# Designing a helical minibinder against an ArsR family regulator

A tryptophan sits partway along the final long helix of this target, a bacterial DNA-binding transcriptional regulator of the ArsR family. Around it lies a mostly helical site that mixes nonpolar and charged side chains. The binder is a 91-residue miniprotein with three helices.

Target sequence: MNHITMNHATSMQADAADQVFAALGDATRRAIVKLVAQGPQSVSALATALGVTLTAISQHLRVLQTCGLLRTRKVGRVRMCELDGQGLDVLAQWVTINRRMWEQRFDALDAMLQENPEGK

Starting binder sequence: SGRMRDAFESFFDRLDAKVEKVREEKGDSEPVEFAYLLYQIEAFDIAEAFAERLEEAIEEGEEEEIEEIEEEFEEALEELEEAFDEFLEEQ

This is the structural model for those sequences.
């Protein structure tokens, strides 16, 4: 059923989901979104908080902006990052898929535990 | 035993219930919706790290290590849930 449902998604919806999955496969980008969810952050504050260069943060932010999770704007001389709600539904879909995937992974782990021959 | 599975499912059930309560009392909030999803993603990271440790301990037959891994996993999820509670109280 999930395969059939995904096939009825528009090509734009499928492309957006792929971009979000790729963007959130990186732990640094997940940390960036968590920090910005607490409130708008300057680009320099993000670099300091995560211990990375401004160049590295800028590259991460470009990916997150492209998939619609964050946006930036200049406020005076400072570049600020804030949440962009365009990607919220796609992010929710990604999370739902991963919750189901983890249910299956735990089923496999439980089966491995039951294969212990000395536990009989 | 499914001890890690039970902790994982309980964590998500409690997160779901907390967000539903916030939605009912305060309506929709972009920061809350993003945090709800991001804390679930963090739980996936925790699960990945602990699943790798568990698989290795199972293959080596280390029953005491398996129990330690399961307990530490429960504690990690409890700490994550506490952090989410603190976020919600600031909203």
């Amino acid at each position: 059923m999930n395969h059939i449902t995904m096939n009825h998604a528009t090509s734009m919806q499928a492309d957006a989901a792929d971009q979000v999955f790729a963007a959130l496969g990186d732990a640094t980008r997940r940390a960036i979104v968590k920090l910005v969810a607490q409130g708008p952050q300057s680009v320099s504050a993000l670099a300091t908080a995560l211990g990375v260069t401004l160049t590295a943060i800028s590259q991460h932010l470009r990916v997150l902006q492209t998939c619609g999770l964050l946006r930036t704007r200049k406020v005076g001389r400072v570049r600020m990052c804030e949440l962009d709600g365009q990607g919220l539904d796609v992010l929710a879909q990604w999370v739902t898929i991963n919750r189901r995937m983890w249910e299956q992974r735990f089923d496999a782990l439980d089966a491995m535990l039951q294969e212990n021959p000395e536990g009989k | 035993s499914g001890r890690m599975r039970d902790a994982f499912e309980s964590f998500f059930d409690r997160l779901d219930a907390k967000v539903e309560k916030v939605r009912e009392e305060k309506g929709d909030s972009e920061p809350v919706e993003f945090a709800y999803l991001l804390y679930q993603i963090e739980a996936f990271d925790i699960a990945e790290a602990f699943a790798e440790r568990l698989e290795e301990a199972i293959e080596e037959g280390e029953e005491e290590e398996i129990e330690e891994i399961e307990e530490e996993f429960e504690e990690a999820l409890e700490e994550l849930e506490e952090a989410f509670d603190e976020f919600l109280e600031e909203q």

All structures and binding effects described here come from computational prediction, not from experiment. Each variant carries substitutions in the binder and is compared with the parent sequence, the best design up to that point.

## Glu30Pro and Phe34Leu

What happens when Glu30Pro and Phe34Leu are made together, early in the binder's second helix?

Result: Predicted binding is improved, and this variant becomes the parent sequence. Phe34 lay against target residues including Leu83, Leu88 and Leu91, whereas the smaller Leu34 meets target Val33. Pro30, like the glutamate before it, only grazes the target. Binder Pro31 now reaches target Ala37, and binder Ile41 reaches target Phe21. The helix may seat better, but neither substitution can be credited alone.

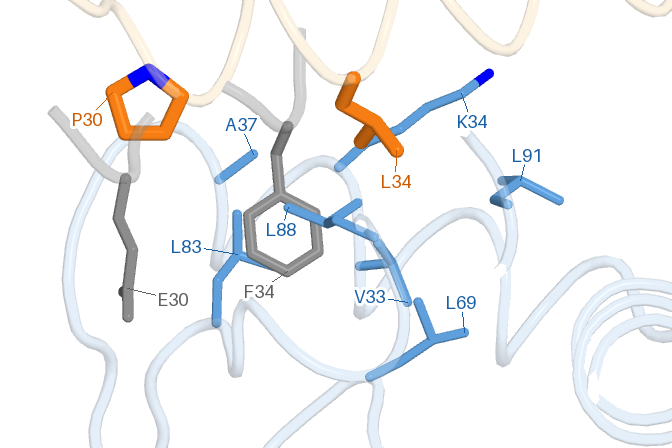
Glu30Pro and Phe34Leu near target Val33, Ala37, Leu83 and Leu88, with old side chains gray, new ones orange and target residues blue. Throughout, dashed lines are the polar contacts of just the one model drawn; the description keeps to bonds found in a majority of the models.

## Asp16Glu

Does Asp16Glu, which lengthens an acid in the first helix, matter?

Result: The variant ranks lower. Asp16 forms a salt bridge with target Arg99, but Glu16 finds no lasting partner, and the hydrogen bond from binder Gln40 to that arginine also disappears. The charge is the same, so side-chain length seems to matter here.

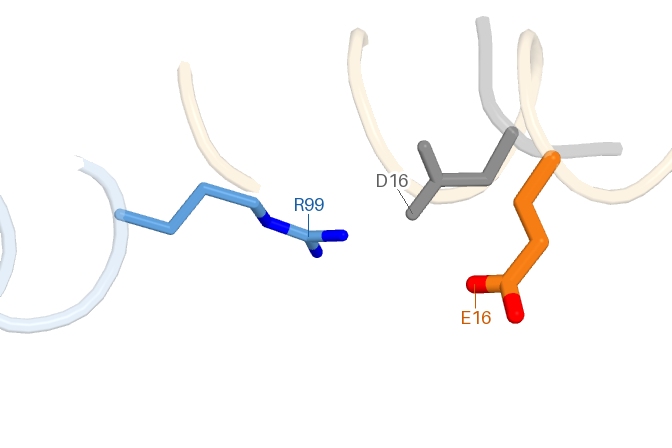
Asp16Glu with target Arg99.

## Phe8Pro and Glu48Tyr

How does the binder respond to Phe8Pro in the first helix with Glu48Tyr in the second?

Result: There is a large predicted loss, and the binder shifts on the target. Phe8 rested on target Trp102 and Phe106; proline keeps only Phe106. Tyr48 touches target His3, Trp102 and Arg105 but cannot make the glutamate's salt bridge to Arg105. Proline within a helix disrupts backbone hydrogen bonding, making it a plausible but unproven cause.

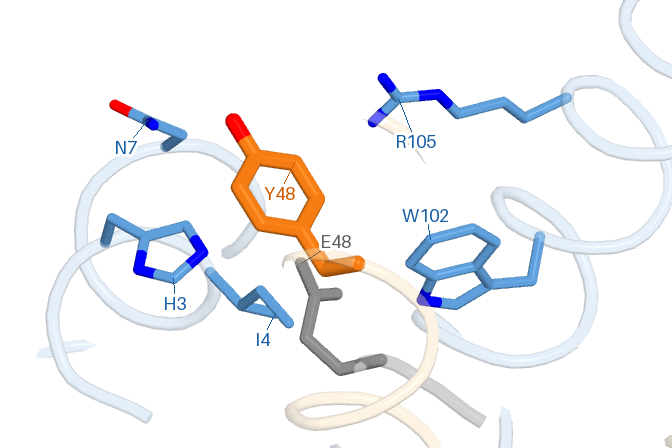
Glu48Tyr with target His3, Trp102 and Arg105.

## Phe44Trp

What does Phe44Trp do in the middle of the second helix?

Result: It is predicted to destabilize the complex greatly. Phe44 nestles among target Trp94, Val95, Asn98, Arg99 and Trp102. Tryptophan loses Val95 and Arg99, suggesting that its larger ring fits this space poorly.

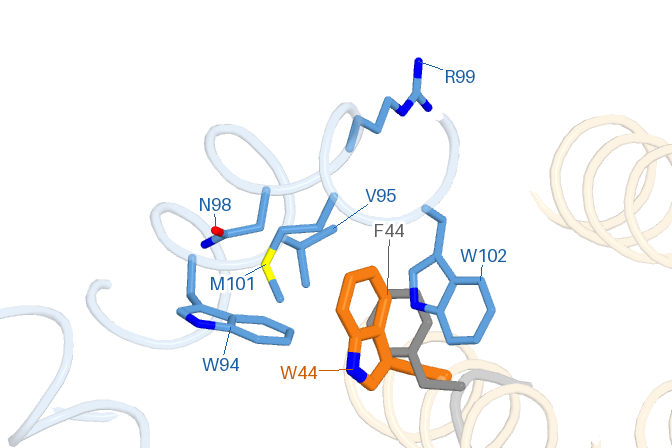
Phe44Trp among target Trp94, Val95, Asn98, Arg99 and Trp102.

## Gln40Leu

What follows when Gln40Leu makes a second-helix position nonpolar?

Result: Predicted binding is sharply reduced. Both side chains touch target Val95, but only glutamine can hydrogen-bond to target Arg99. As with Asp16Glu, taking a polar partner from this arginine appears costly.

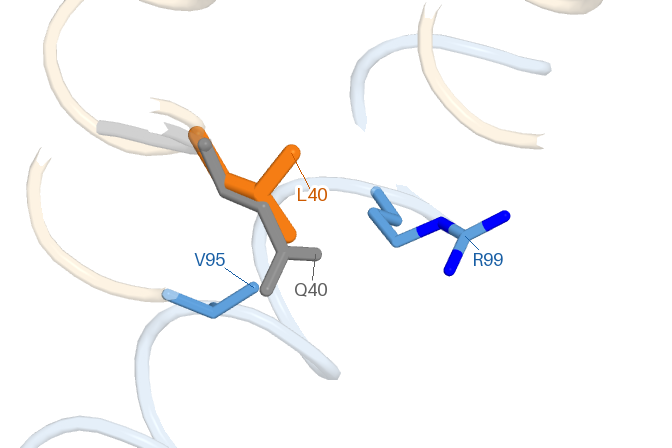
Gln40Leu with target Val95 and Arg99.

## Leu37Trp

How does Leu37Trp, a turn earlier on that helix, fare?

Result: This variant ranks far lower. Tryptophan meets the same target residues as leucine: Leu91, Ala92 and Val95. The contacts therefore do not explain the loss, though the bulky ring may crowd the patch.

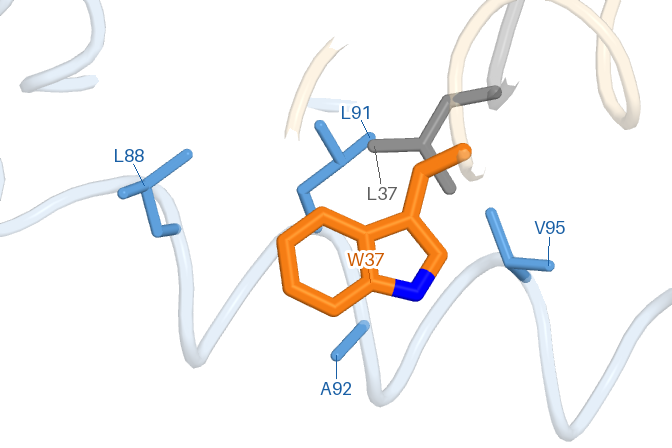
Leu37Trp with target Leu88, Leu91, Ala92 and Val95.

## Leu54Ala

What is the effect of Leu54Ala, late in the second helix?

Result: Predicted binding is essentially unchanged, so the parent sequence stays. Alanine still touches target Leu109, and binder Ile58 now reaches it too, perhaps making up for the smaller side chain.

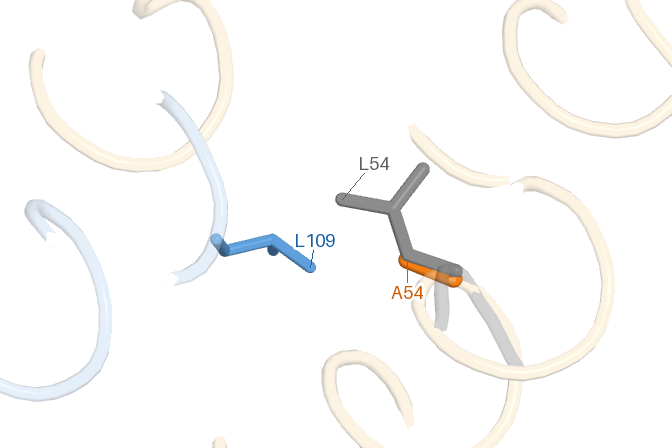
Leu54Ala with target Leu109.

## Phe44Leu

How does Phe44Leu, replacing an aromatic ring with a branched chain, compare?

Result: The substitution is predicted to boost binding and is carried into the parent sequence. Leucine keeps target Trp94, Asn98, Arg99 and Trp102 while giving up Val95. Binder Ala47 and Phe73 gain contact with target Phe106, although binder Glu48 loses its salt bridge to target Arg105. With leucine ahead of phenylalanine and tryptophan far behind, less bulk probably lets the helices settle together.

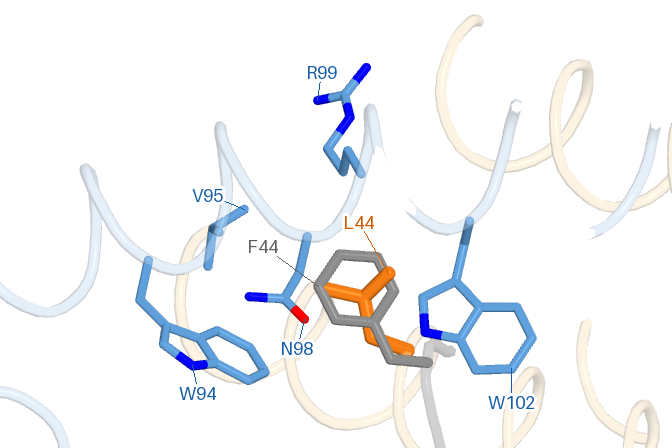
Phe44Leu among target Trp94, Val95, Asn98, Arg99 and Trp102.

## Glu48Asp and Glu55Gly

What comes of pairing Glu48Asp with Glu55Gly in the second helix?

Result: The variant ranks about level and is not kept. Position 48 trades contact with target Trp102 for a salt bridge to target Arg105. Gly55 only brushes target Leu109 and Met112, on which the glutamate rested. The effects may be small or may cancel.

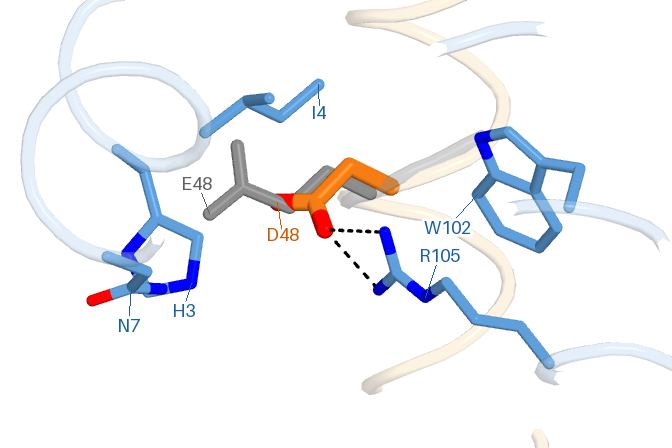
Glu48Asp with target Trp102 and Arg105.

## Glu55Lys and Ile58Leu

Does reversing a charge with Glu55Lys, alongside Ile58Leu, make a difference?

Result: There is no clear predicted gain or loss. Lys55 loses target Met112 and barely reaches Leu109, while Leu58 covers target Met112 and Leu113 as isoleucine did. These nonpolar partners give little reason to prefer either charge at 55.

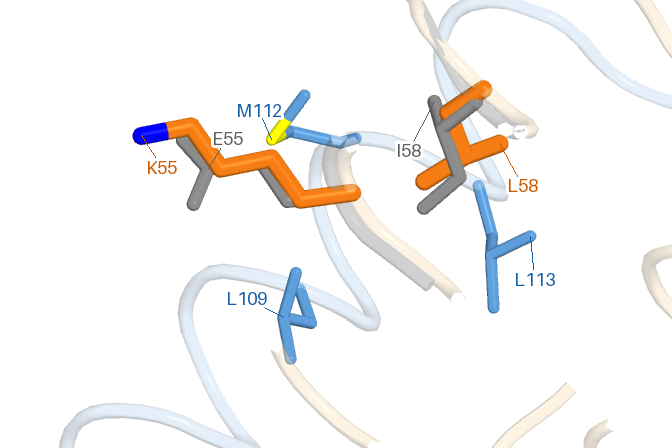
Glu55Lys and Ile58Leu with target Leu109, Met112 and Leu113.

## Tyr36Asn

What happens when Tyr36Asn shrinks a side chain in the second helix?

Result: It is predicted to diminish binding. Tyr36 only skims target Arg99, and asparagine has no stable contact. Binder Asp13 gains a salt bridge to Arg99, but binder Arg5 loses one to target Asp110, and binder Leu34 leaves target Lys34 and Ala37. These distant changes suggest that tyrosine helps position the binder's helices.

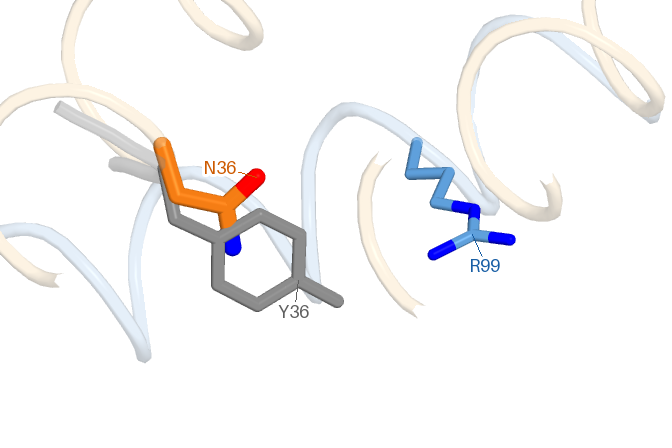
Tyr36Asn with target Arg99.

## Glu55Gln

What does removing a charge through Glu55Gln do?

Result: Predicted binding holds steady. Glutamine stays on target Leu109 and lets go of Met112. Because this substitution is made alone, it is more direct evidence that position 55 needs no acid.

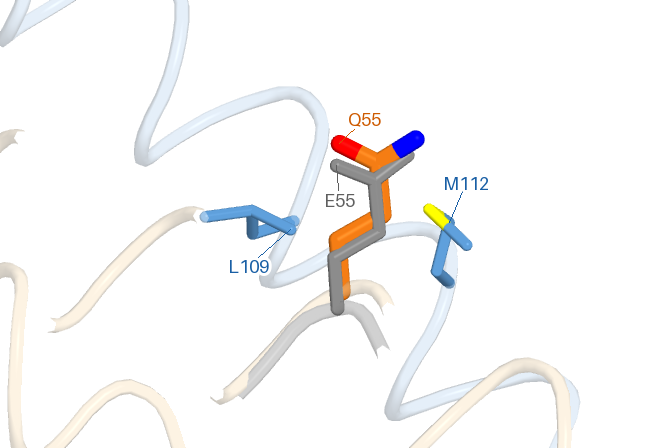
Glu55Gln with target Leu109 and Met112.

## Glu52His and Glu63Ser

How do Glu52His in the second helix and Glu63Ser in the third affect the design?

Result: The variant ranks alongside the parent sequence. Neither residue at 52 engages the target consistently. Ser63 keeps target Lys120 but loses Gly119, at the tip of the chain, where contacts probably contribute little.

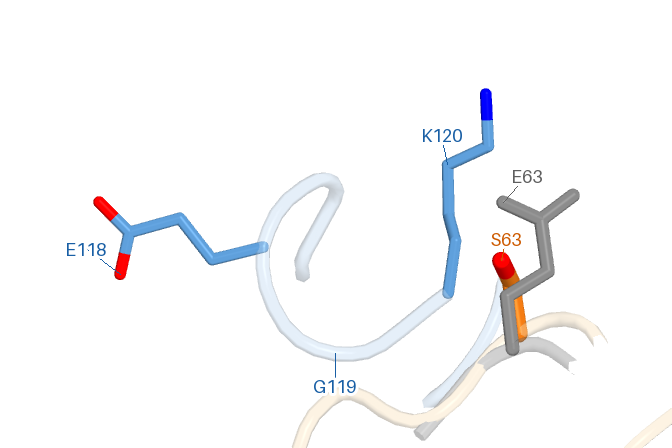
Glu63Ser with target Glu118, Gly119 and Lys120.

## Leu34Ile and Asp45Tyr

What results from combining Leu34Ile and Asp45Tyr in the second helix?

Result: The pair brings a predicted loss. Ile34 keeps target Ala37 but exchanges Val33 and Lys34 for Leu83 and Leu88, which the original phenylalanine also touched. Tyr45 gives up the aspartate's contact with target Met1 and only grazes target Phe21 and Trp94. Binder Glu9 also approaches the like-charged target Asp107. Either substitution could be responsible.

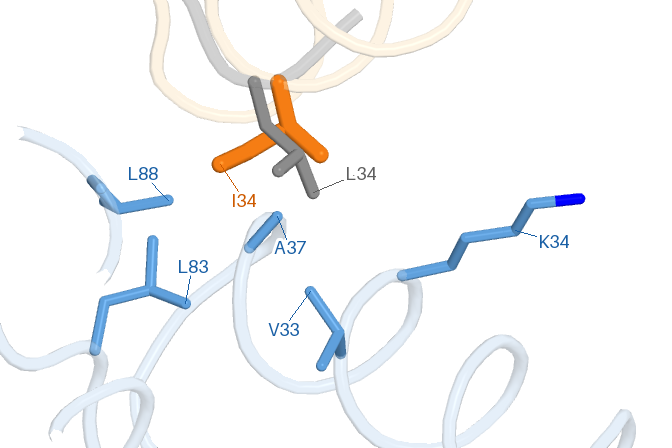
Leu34Ile with target Val33, Lys34, Ala37, Leu83 and Leu88.

## Gly2Asn and Phe73Leu

What about Gly2Asn near the binder's N-terminus, together with Phe73Leu in the third helix?

Result: Predicted binding is about the same. Where glycine hardly reached target Asp110, Asn2 hydrogen-bonds to it and touches target Leu113. Leu73, however, loses the phenylalanine's contact with target Phe106, so one change may offset the other.

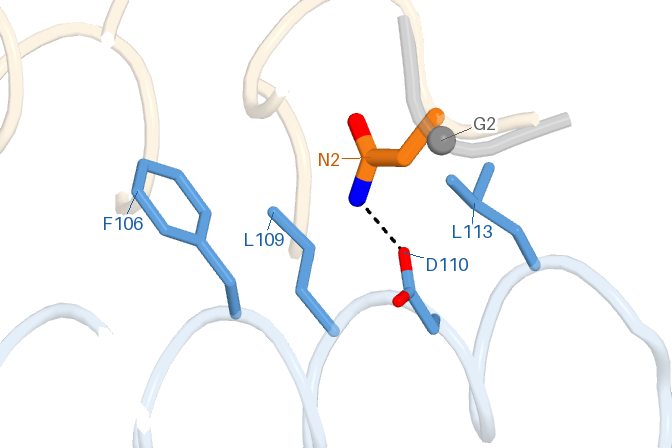
Gly2Asn with target Phe106, Leu109, Asp110 and Leu113.

## Gly2Leu and Asp45Gln

How does Gly2Leu fare when joined by Asp45Gln?

Result: The ranking barely moves. Leu2 lies against target Leu109 and Asp110, and its backbone hydrogen-bonds to Asp110. Gln45 loses target Met1, and binder Glu9 again nears target Asp107. Added contact at the N-terminus does not yield a net predicted gain in either pairing.

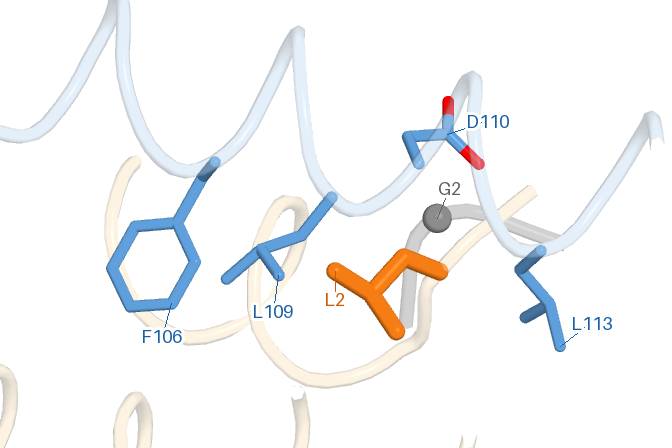
Gly2Leu with target Phe106, Leu109, Asp110 and Leu113.

## Phe12Leu and Glu48Asp

What happens when Phe12Leu in the first helix accompanies Glu48Asp?

Result: The complex is predicted to be about as stable as before, and the parent sequence stays. Leu12 rests on target Arg99 as phenylalanine did, suggesting that a ring is not essential. Asp48 again swaps target Trp102 for a salt bridge to Arg105, with no net benefit in this pairing.

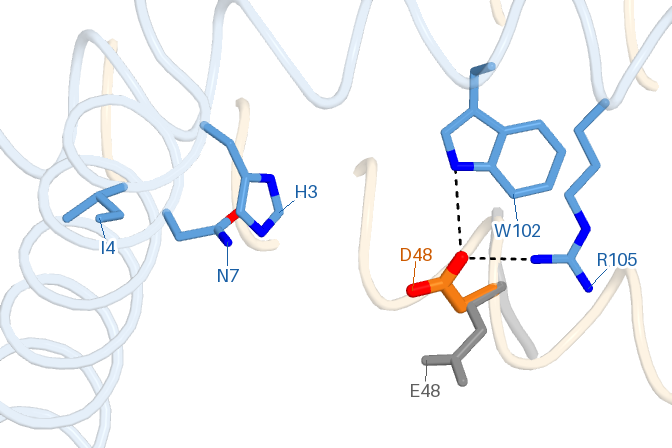
Glu48Asp beside target Trp102 and Arg105.

## The resulting design

The best design carries Glu30Pro, Phe34Leu and Phe44Leu. It ranks far higher than the starting binder, and its interface is predicted with confidence.

Final binder sequence: SGRMRDAFESFFDRLDAKVEKVREEKGDSPPVELAYLLYQIEALDIAEAFAERLEEAIEEGEEEEIEEIEEEFEEALEELEEAFDEFLEEQ

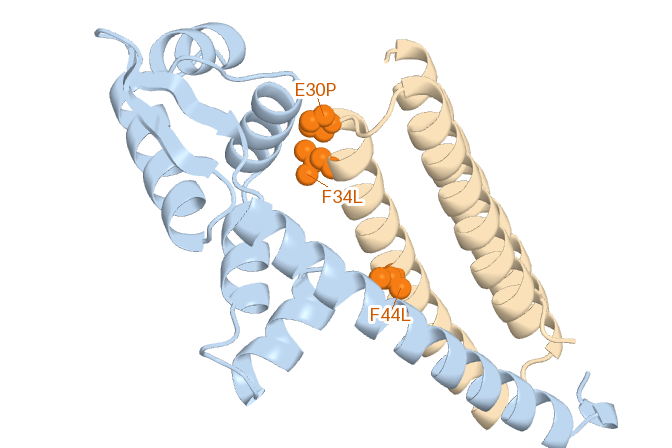
The whole final complex, with the target pale blue, the binder pale orange and side chains that differ from the start as orange spheres.

## What this target wants from a binder

The predictions favor a helix that lays medium-sized nonpolar side chains along the target. Binder Leu37 covers target Leu88, Leu91 and Ala92, Ile41 meets target Phe21, Trp94 and Val95, and Leu44 fits between target Trp94 and Trp102. Binder Leu34, on target Val33 and Ala37, is favored in combination with Pro30.

They also favor well-placed polar partners for target Arg99: the short acid Asp16 and the amide Gln40, with Tyr36 kept nearby. Binder Phe8 covers target Trp102 and Phe106, and binder Arg5 pairs with target Asp107 and Asp110, though neither is varied alone.

Binder positions 2, 12, 52, 54, 55, 58, 63 and 73 appear tolerant of the substitutions tried, mostly in pairs, and position 48 accepts either acid. The predictions argue against tryptophan at 37 or 44, a longer acid at 16, leucine at 40 and asparagine at 36. They also disfavor Phe8Pro with Glu48Tyr, and Leu34Ile with Asp45Tyr.